# Mutating a nanobody at its interface with a bacterial mRNA interferase

The nanobody covers a long loop of the target, a bacterial mRNA interferase, along with the strands on either side and the edge of a helix near the C-terminus. All structures and binding effects described here are computed, and none is a laboratory measurement.

Target sequence: MFKRGSVYLAKTRPVLIIQTDLLNATQHTTVTILPLTTQLIDNSYPLRYRLKKREKLQQTSEILCDQIRTIDINRLATQAIATLTQQELYEVEEQVKILLDFS

Starting nanobody: QVQLQESGGGLVQSGGSLRLSCAASRNSSSLATMGWYRQAPGNQRELVASIFLESFTRYVDSVKGRFTISRDIAENTVYLQMNSLNPEDTAVYYCKGTRFYGPSAEEYWGKGTQVTVSS

This is the structural model for those sequences.
């Protein structure tokens, strides 16, 4: 099962799943994600969240919080390469709320 | 190409106030983030304050409650109000703006303005 808060390879680049696990536990054929980049840009809040290297994510990366996309689940590798902590995921969510003008 | 020009630096006594301005040479609305950095002799340049568009500010802990960043996009200007200045705030202050292109960005720096706080 794909997991909200985990990073997977989607063809050529890492992506963070932000879709609810209620949907991920079904046969829903698409997933909502944020892409990652290794092009680090200092002072990019709230557009980016810097994620230190960990697990199989071998380079410090930035989550592009304004680049929300829906992709076919067939594009995802089946195993996560990294997982955010609850605090890290919360901070990403707060940045997305700013960018979508949710209060 | 955007050029940034700081003004408002100078000599001030400890406890005093200064207001820095950074004017952009043309429409700066595409600079999604702007900020103020400072560099004292012998130190690395450090972030002081940043602003996303006209809202959502961040500050380094040493200036919280004393400094306020603000921005007027229509006037192509960002400000730094500096209150309760102390000698440790002495530095060259630089304005920075960043335009983002998906995973990459263009950064624009001003030439800096000197702030000197006497004891």

Numbering runs sequentially along each chain rather than following an antibody scheme. In the starting design, CDR2 meets target N43, Y45, P46 and L47 in the loop and target I98 and L99 in the helix, while CDR3 reaches target T37, I41, S44, L47 and R48. Every mutation is in the binder and is made on the current lead, initially the starting design.

## 1. F100M and E107W

In CDR3, F100 rests against target I41, S44 and L47, and E107 grazes target I41. Predicted binding deteriorates sharply with F100M and E107W. No reliable pose emerges. Flexible methionine may replace a flat ring poorly, though the bulky tryptophan could also be responsible.

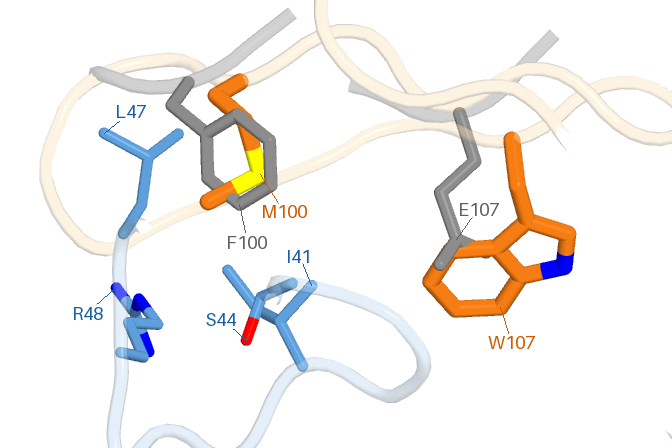
F100M and E107W near target I41, S44, L47 and R48, with old side chains gray, new ones orange and target residues blue. The close-ups each come from a single predicted structure, whose polar contacts are dashed; the discussion ignores those that don't recur across predictions.

## 2. K96R and A105R

Binder K96 lightly contacts target D42 and N43, and A105 sits against target I41. Introducing K96R and A105R greatly lowers predicted affinity. The placement is uncertain, but a long, charged arginine seems ill suited to alanine's spot beside a hydrophobic residue.

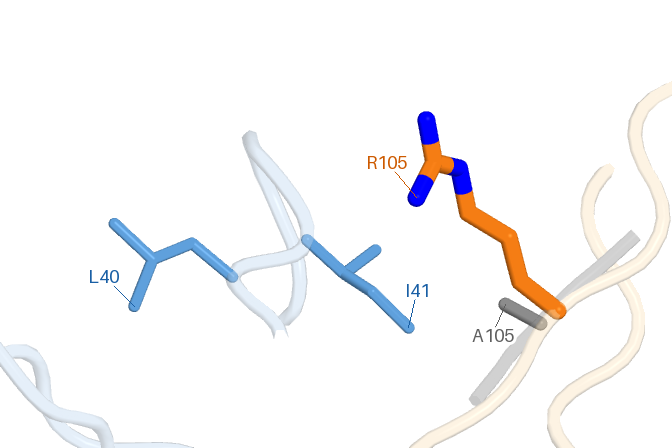
A105R with target L40 and I41.

## 3. S50R, F100L and A105G

In CDR2, S50 hydrogen-bonds to target N43, while F100 and A105 both touch target I41. Should the binder carry S50R, F100L and A105G, its affinity is expected to fall steeply. With no dependable pose, crowding by arginine and loss of the ring are both plausible causes.

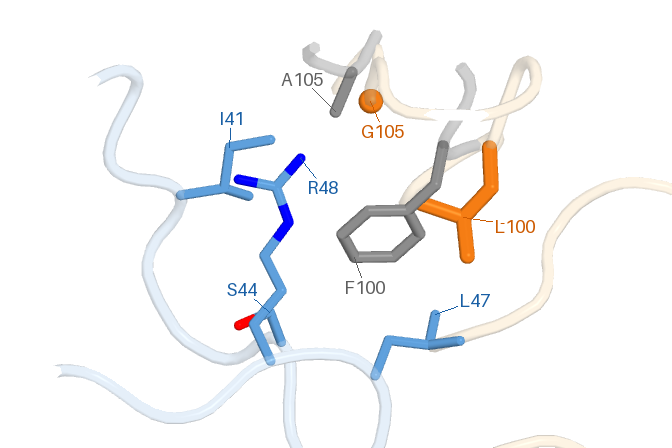
F100L and A105G, overlaid on the earlier pose, with target I41, S44, L47 and R48.

## 4. F52Y and G102R

Binder F52 lies against target P46, L47 and L99, and the G102 backbone hydrogen-bonds to target R48. The F52Y/G102R variant is predicted to bind about as well as the current lead, which stays unchanged.

Y52 keeps the ring's contacts and adds target I98. R102 meets target Q67 but approaches the like charge of target R69, and P103 loses target T37. Gains and costs may cancel.

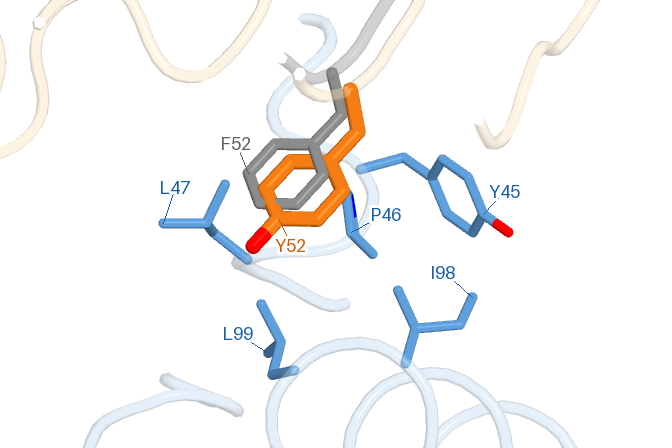
F52Y with target Y45, P46, L47, I98 and L99.

## 5. F100I and E107Y

These mutations replace the ring lying on target I41, S44 and L47 and the glutamate skimming target I41. The F100I/E107Y form performs worse than the current lead in the prediction. Its pose is unresolved. Isoleucine preserves hydrophobicity but not shape, which may matter, although the tyrosine's effect cannot be separated.

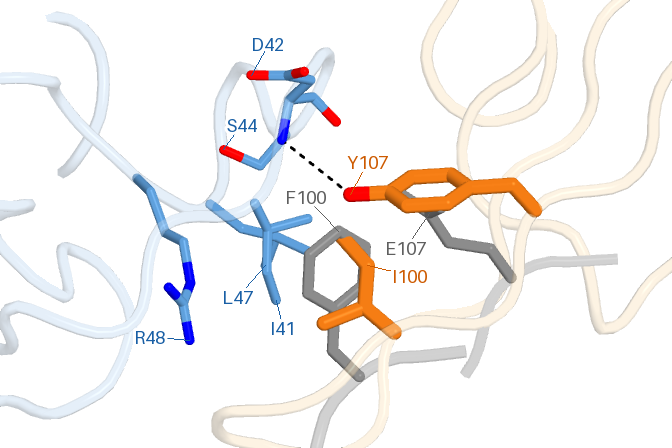
F100I and E107Y with target I41, D42, S44, L47 and R48.

## 6. P103F and A105G

Binder P103 touches target T37 and makes a backbone hydrogen bond to target R48, while A105 contacts target I41. Predicted binding improves with P103F and A105G, and this variant becomes the current lead.

F103 retains the backbone bond and reaches target R13, P35 and L64, whereas G105 only brushes target I41. Hydrogen bonds also form from K96 to the target D42 backbone and from the G102 backbone to target Q67. The ring's wider coverage probably helps, though neither mutation is tested alone.

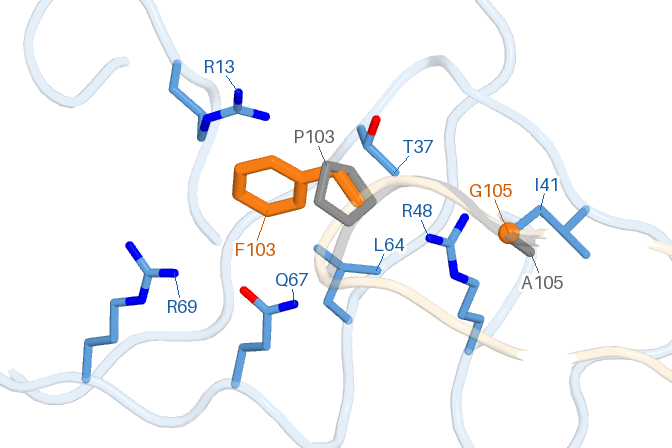
P103F and A105G with target R13, T37, I41, R48, L64, Q67 and R69.

## 7. T98S, G102A and F103K

Binder T98 grazes target I41, the G102 backbone bonds to target R48 and Q67, and F103 covers target R13, P35 and L64. Introducing T98S, G102A and F103K markedly reduces predicted affinity. No trustworthy pose results. Lysine may be unwelcome because it replaces the ring with positive charge near target arginines.

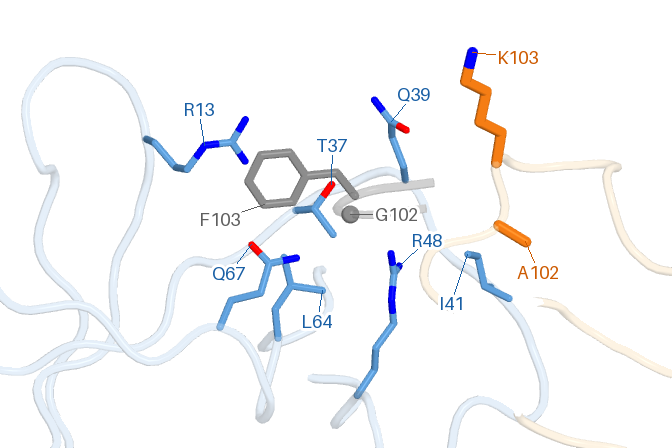
F103K and G102A, overlaid on the earlier pose, with target R13, T37, R48, L64 and Q67.

## 8. A32D, F52H and G105L

A32 in CDR1 skims target L47, F52 contacts target P46, L47 and L99, and G105 brushes target I41. With A32D, F52H and G105L, affinity is expected to drop substantially. The binder cannot be placed with confidence. Two mutations bring polar groups to a hydrophobic patch, and leucine may crowd position 105.

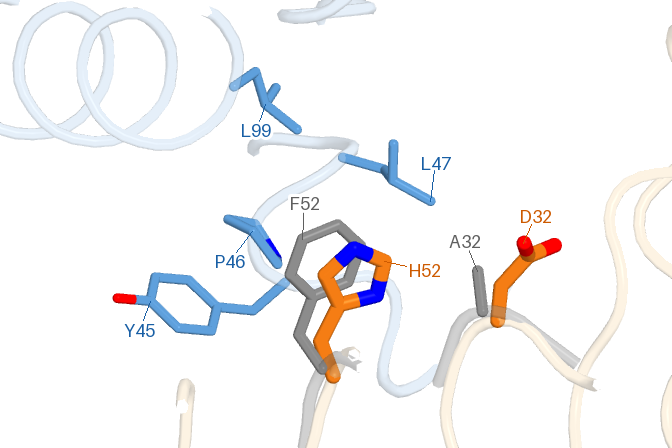
F52H and A32D, overlaid on the earlier pose, with target Y45, P46, L47 and L99.

## 9. M34Y and T98K

Binder M34 and T98 make marginal contact with target N43 and I41, respectively. The M34Y/T98K variant is predicted to be a far weaker binder than the current lead. Without a settled pose the cause is unclear, though added bulk or charge may fit poorly against the loop.

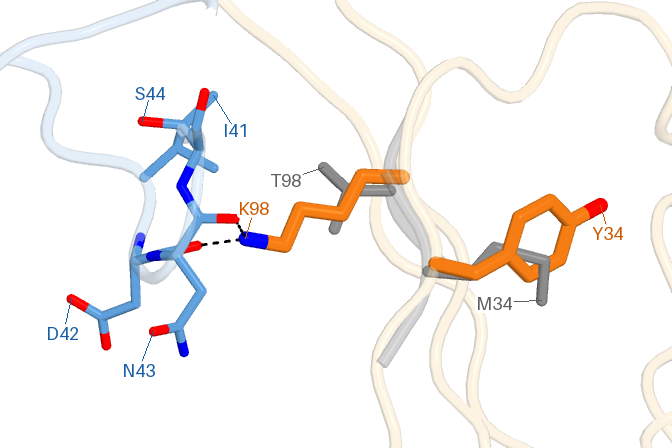
T98K and M34Y with target I41, D42, N43 and S44.

## 10. F56V and R58I

In CDR2, F56 leans on target I98 and R58 on target Y45. The F56V/R58I form performs much worse than the current lead in the model. Its placement is unreliable. Both replacements are shorter and branch near the backbone, and isoleucine cannot stack on tyrosine as arginine can.

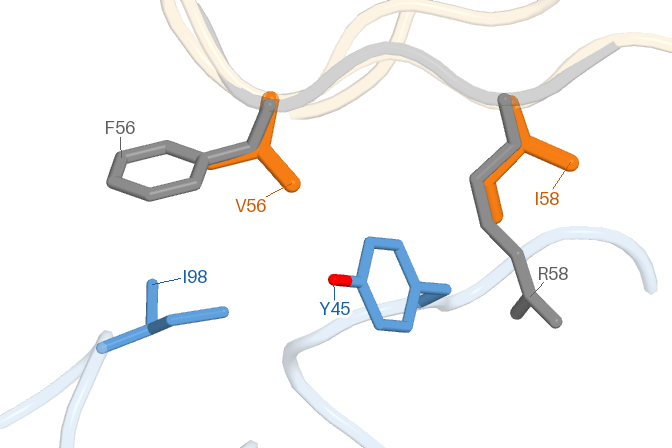
F56V and R58I, overlaid on the earlier pose, with target Y45 and I98.

## 11. S50K, F52V and F56L

Binder S50 bonds to target N43, while F52 and F56 together cover target P46, L47, I98 and L99. Predicted binding deteriorates severely with S50K, F52V and F56L. No convincing pose is found. Lysine may be too long for serine's place, or valine too small for the ring's.

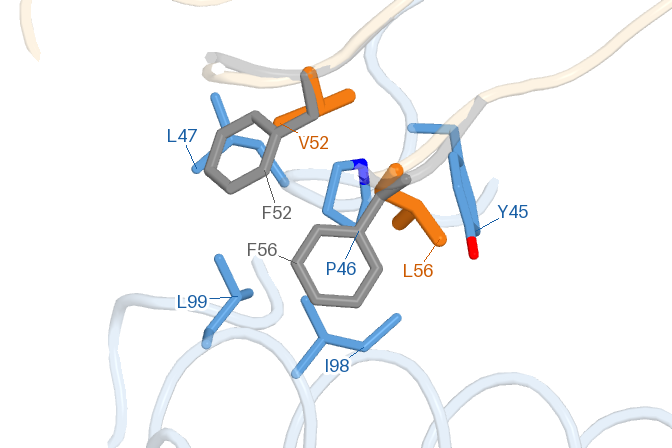
F52V and F56L, overlaid on the earlier pose, with target Y45, P46, L47, I98 and L99.

## 12. T33V and F56L

T33 in CDR1 hydrogen-bonds to the target N43 backbone, and F56 contacts target I98. Introducing T33V and F56L raises predicted affinity, and both are carried forward.

V33 lightly touches target N43, S44, Y45 and L47, and L56 grazes target P46 and I98. Framework Y37 replaces S50 in bonding to target N43, and F52 loses target L99. The F103 and S104 backbones gain bonds to target T37 and R48, respectively. The mutated residues' own contacts do not explain the gain, which may reflect a resettling of the interface.

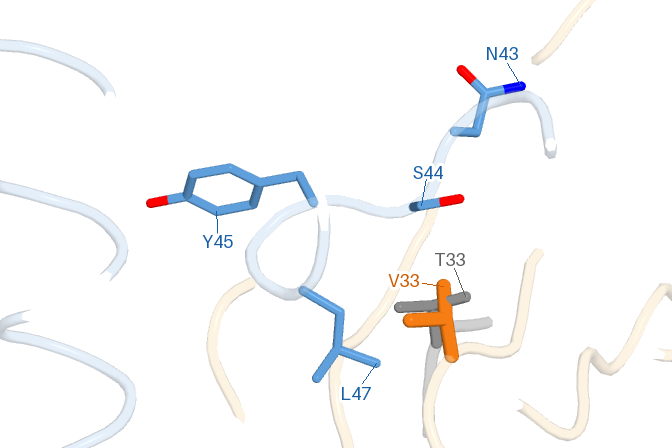
T33V with target N43, S44, Y45 and L47.

## 13. F52L and F103N

Binder F52 rests on target P46 and L47, and F103 on target R13, P35 and L64. Should the binder carry F52L and F103N, its predicted affinity falls considerably. The pose is indeterminate, but removing both rings probably sacrifices packing at two separate patches.

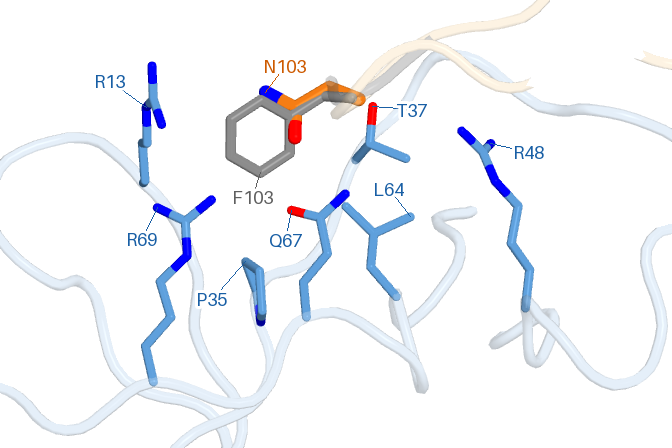
F103N with target R13, P35, T37, R48, L64, Q67 and R69.

## 14. F100D, F103S and E107N

Binder F100 now contacts target I41, S44, L47 and R48, F103 covers target R13, P35 and L64, and E107 skims target I41 and D42. The F100D/F103S/E107N variant is computed to bind far more weakly than the current lead.

D100 keeps target L47 and forms a salt bridge with target R48. S103 makes only glancing contacts, N107 has no stable partner, and hydrogen bonds to target Q39 and Q67 disappear. The salt bridge, even with a new G102 backbone bond to target R48, apparently cannot offset these losses.

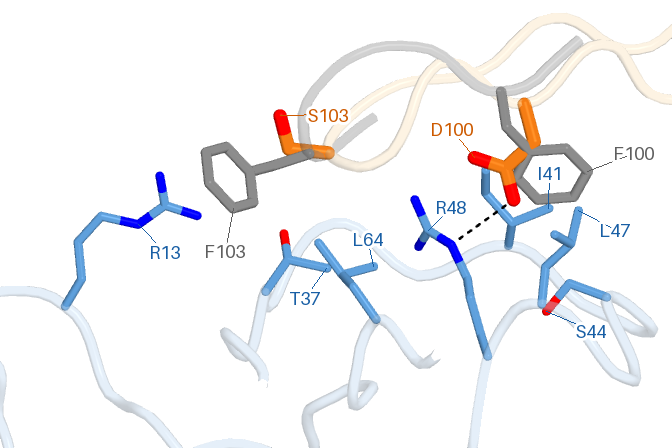
F103S and F100D with target R13, T37, I41, S44, L47, R48 and L64.

## 15. R58D, F100D and F103H

Binder R58 lies against target Y45, while the F100 and F103 rings occupy patches that include target L47 and L64, respectively. The R58D/F100D/F103H form is predicted to perform far below the current lead. No firm pose is obtained. Three smaller polar side chains probably leave hydrophobic surface poorly covered.

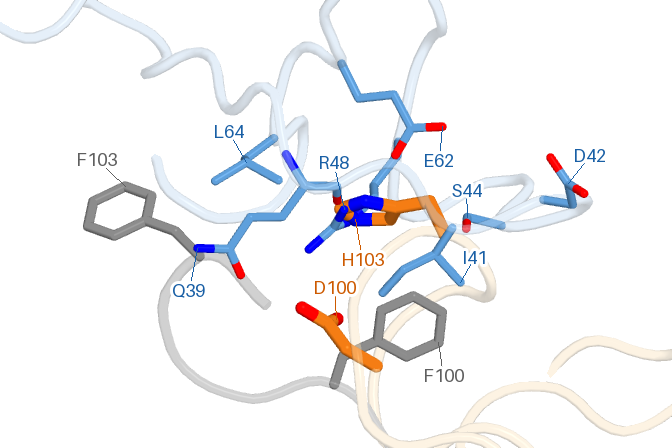
F103H and F100D, overlaid on the earlier pose, with target I41, S44, R48 and L64.

## 16. R58Y and G105L

Binder R58 contacts target Y45, and G105 just reaches target I41. Predicted binding worsens greatly with R58Y and G105L. The binder's position is uncertain. Tyrosine could in principle stack on target Y45 but may not match arginine's geometry, and leucine may be too large at 105.

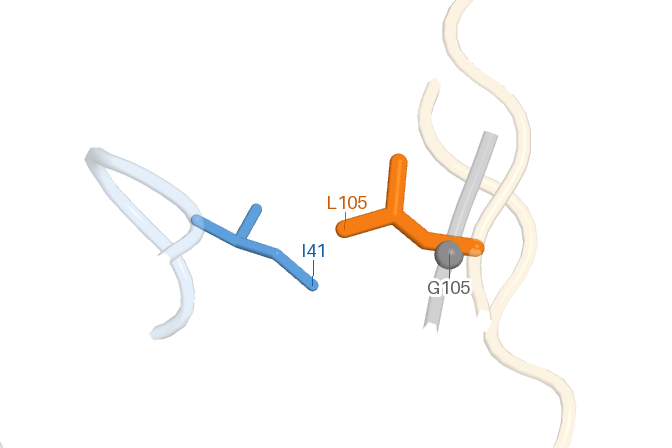
G105L with target I41.

## 17. T98I, S104D and G105A

Binder T98 and G105 both graze target I41. S104 hydrogen-bonds to target Q39 and, through its backbone, to target R48. Introducing T98I, S104D and G105A increases predicted affinity, giving a new current lead.

Binder I98 fits against target I41 and S44, and the restored A105 contacts target I41 and makes a backbone bond to target Q39. D104 only brushes target Q39 and R48. F103 gains target R69, while F100 loses target I41 and backbone bonds to target T37 and Q67 lapse. Closer nonpolar packing around target I41 is a plausible cause, but no mutation is isolated.

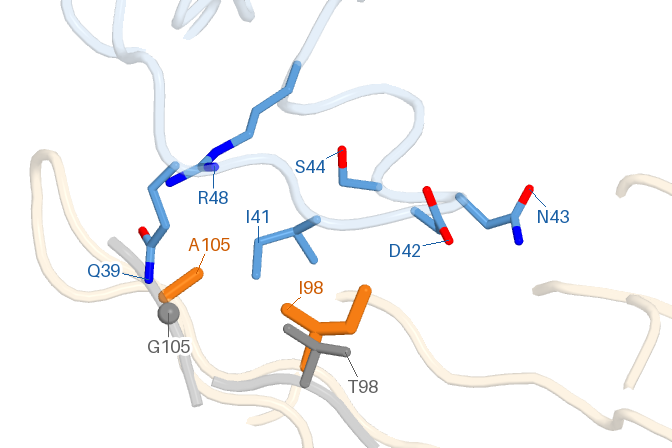
T98I and G105A with target Q39, I41, D42, N43, S44 and R48.

## 18. L56V and A105L

Binder L56 touches target I98, while A105 contacts target I41 and bonds to target Q39. With L56V and A105L, affinity is expected to fall sharply.

V56 still meets target I98, now joined by F52. L105 keeps target I41 but loses the bond to target Q39. Binder I98 also loses target I41 and S44, and F100 loses target R48, suggesting that leucine pushes CDR3 out of place.

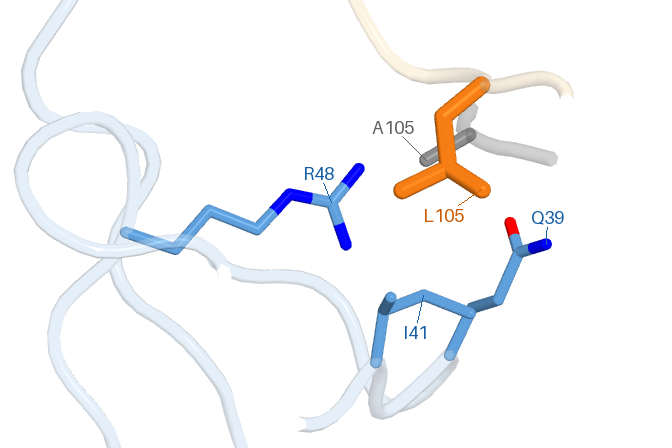
A105L with target Q39, I41 and R48.

## The final design and what the target favors

Variant 17 is the best overall. It differs from the start by T33V, F56L, T98I, P103F and S104D, and is predicted to bind far better, with moderate confidence in the modelled interface.

Final nanobody: QVQLQESGGGLVQSGGSLRLSCAASRNSSSLAVMGWYRQAPGNQRELVASIFLESLTRYVDSVKGRFTISRDIAENTVYLQMNSLNPEDTAVYYCKGIRFYGFDAEEYWGKGTQVTVSS

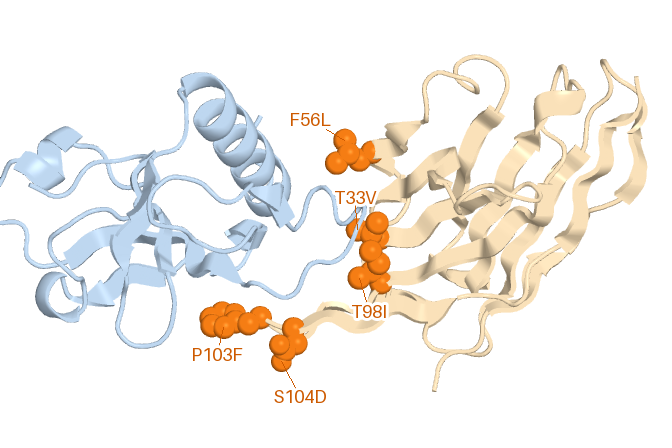
The final complex, with the target pale blue, the binder pale orange and side chains that differ from the start shown as orange spheres.

Because every variant combines mutations, preferences at single positions are inferences. The predictions favor three aromatic anchors on the binder: F52 on target P46 and L47, F100 on target S44, L47 and R48, and F103 on target R13, P35, L64, Q67 and R69. Tyrosine appears tolerated at 52.

Around target I41, they favor isoleucine at binder position 98 and a small residue, alanine or glycine, at 105. Binder L56 suffices against target I98, and R58 is best retained against target Y45. Hydrogen bonds complete the interface, from binder Y37 to target N43, from K96 to the target D42 backbone, and from the CDR3 backbone to target Q39 and R48.

The predictions argue against aliphatic or small polar replacements for the three rings, even one that offers a salt bridge. They also disfavor long basic residues at binder positions 50, 98 and 103, valine at 56, and bulky side chains at 105.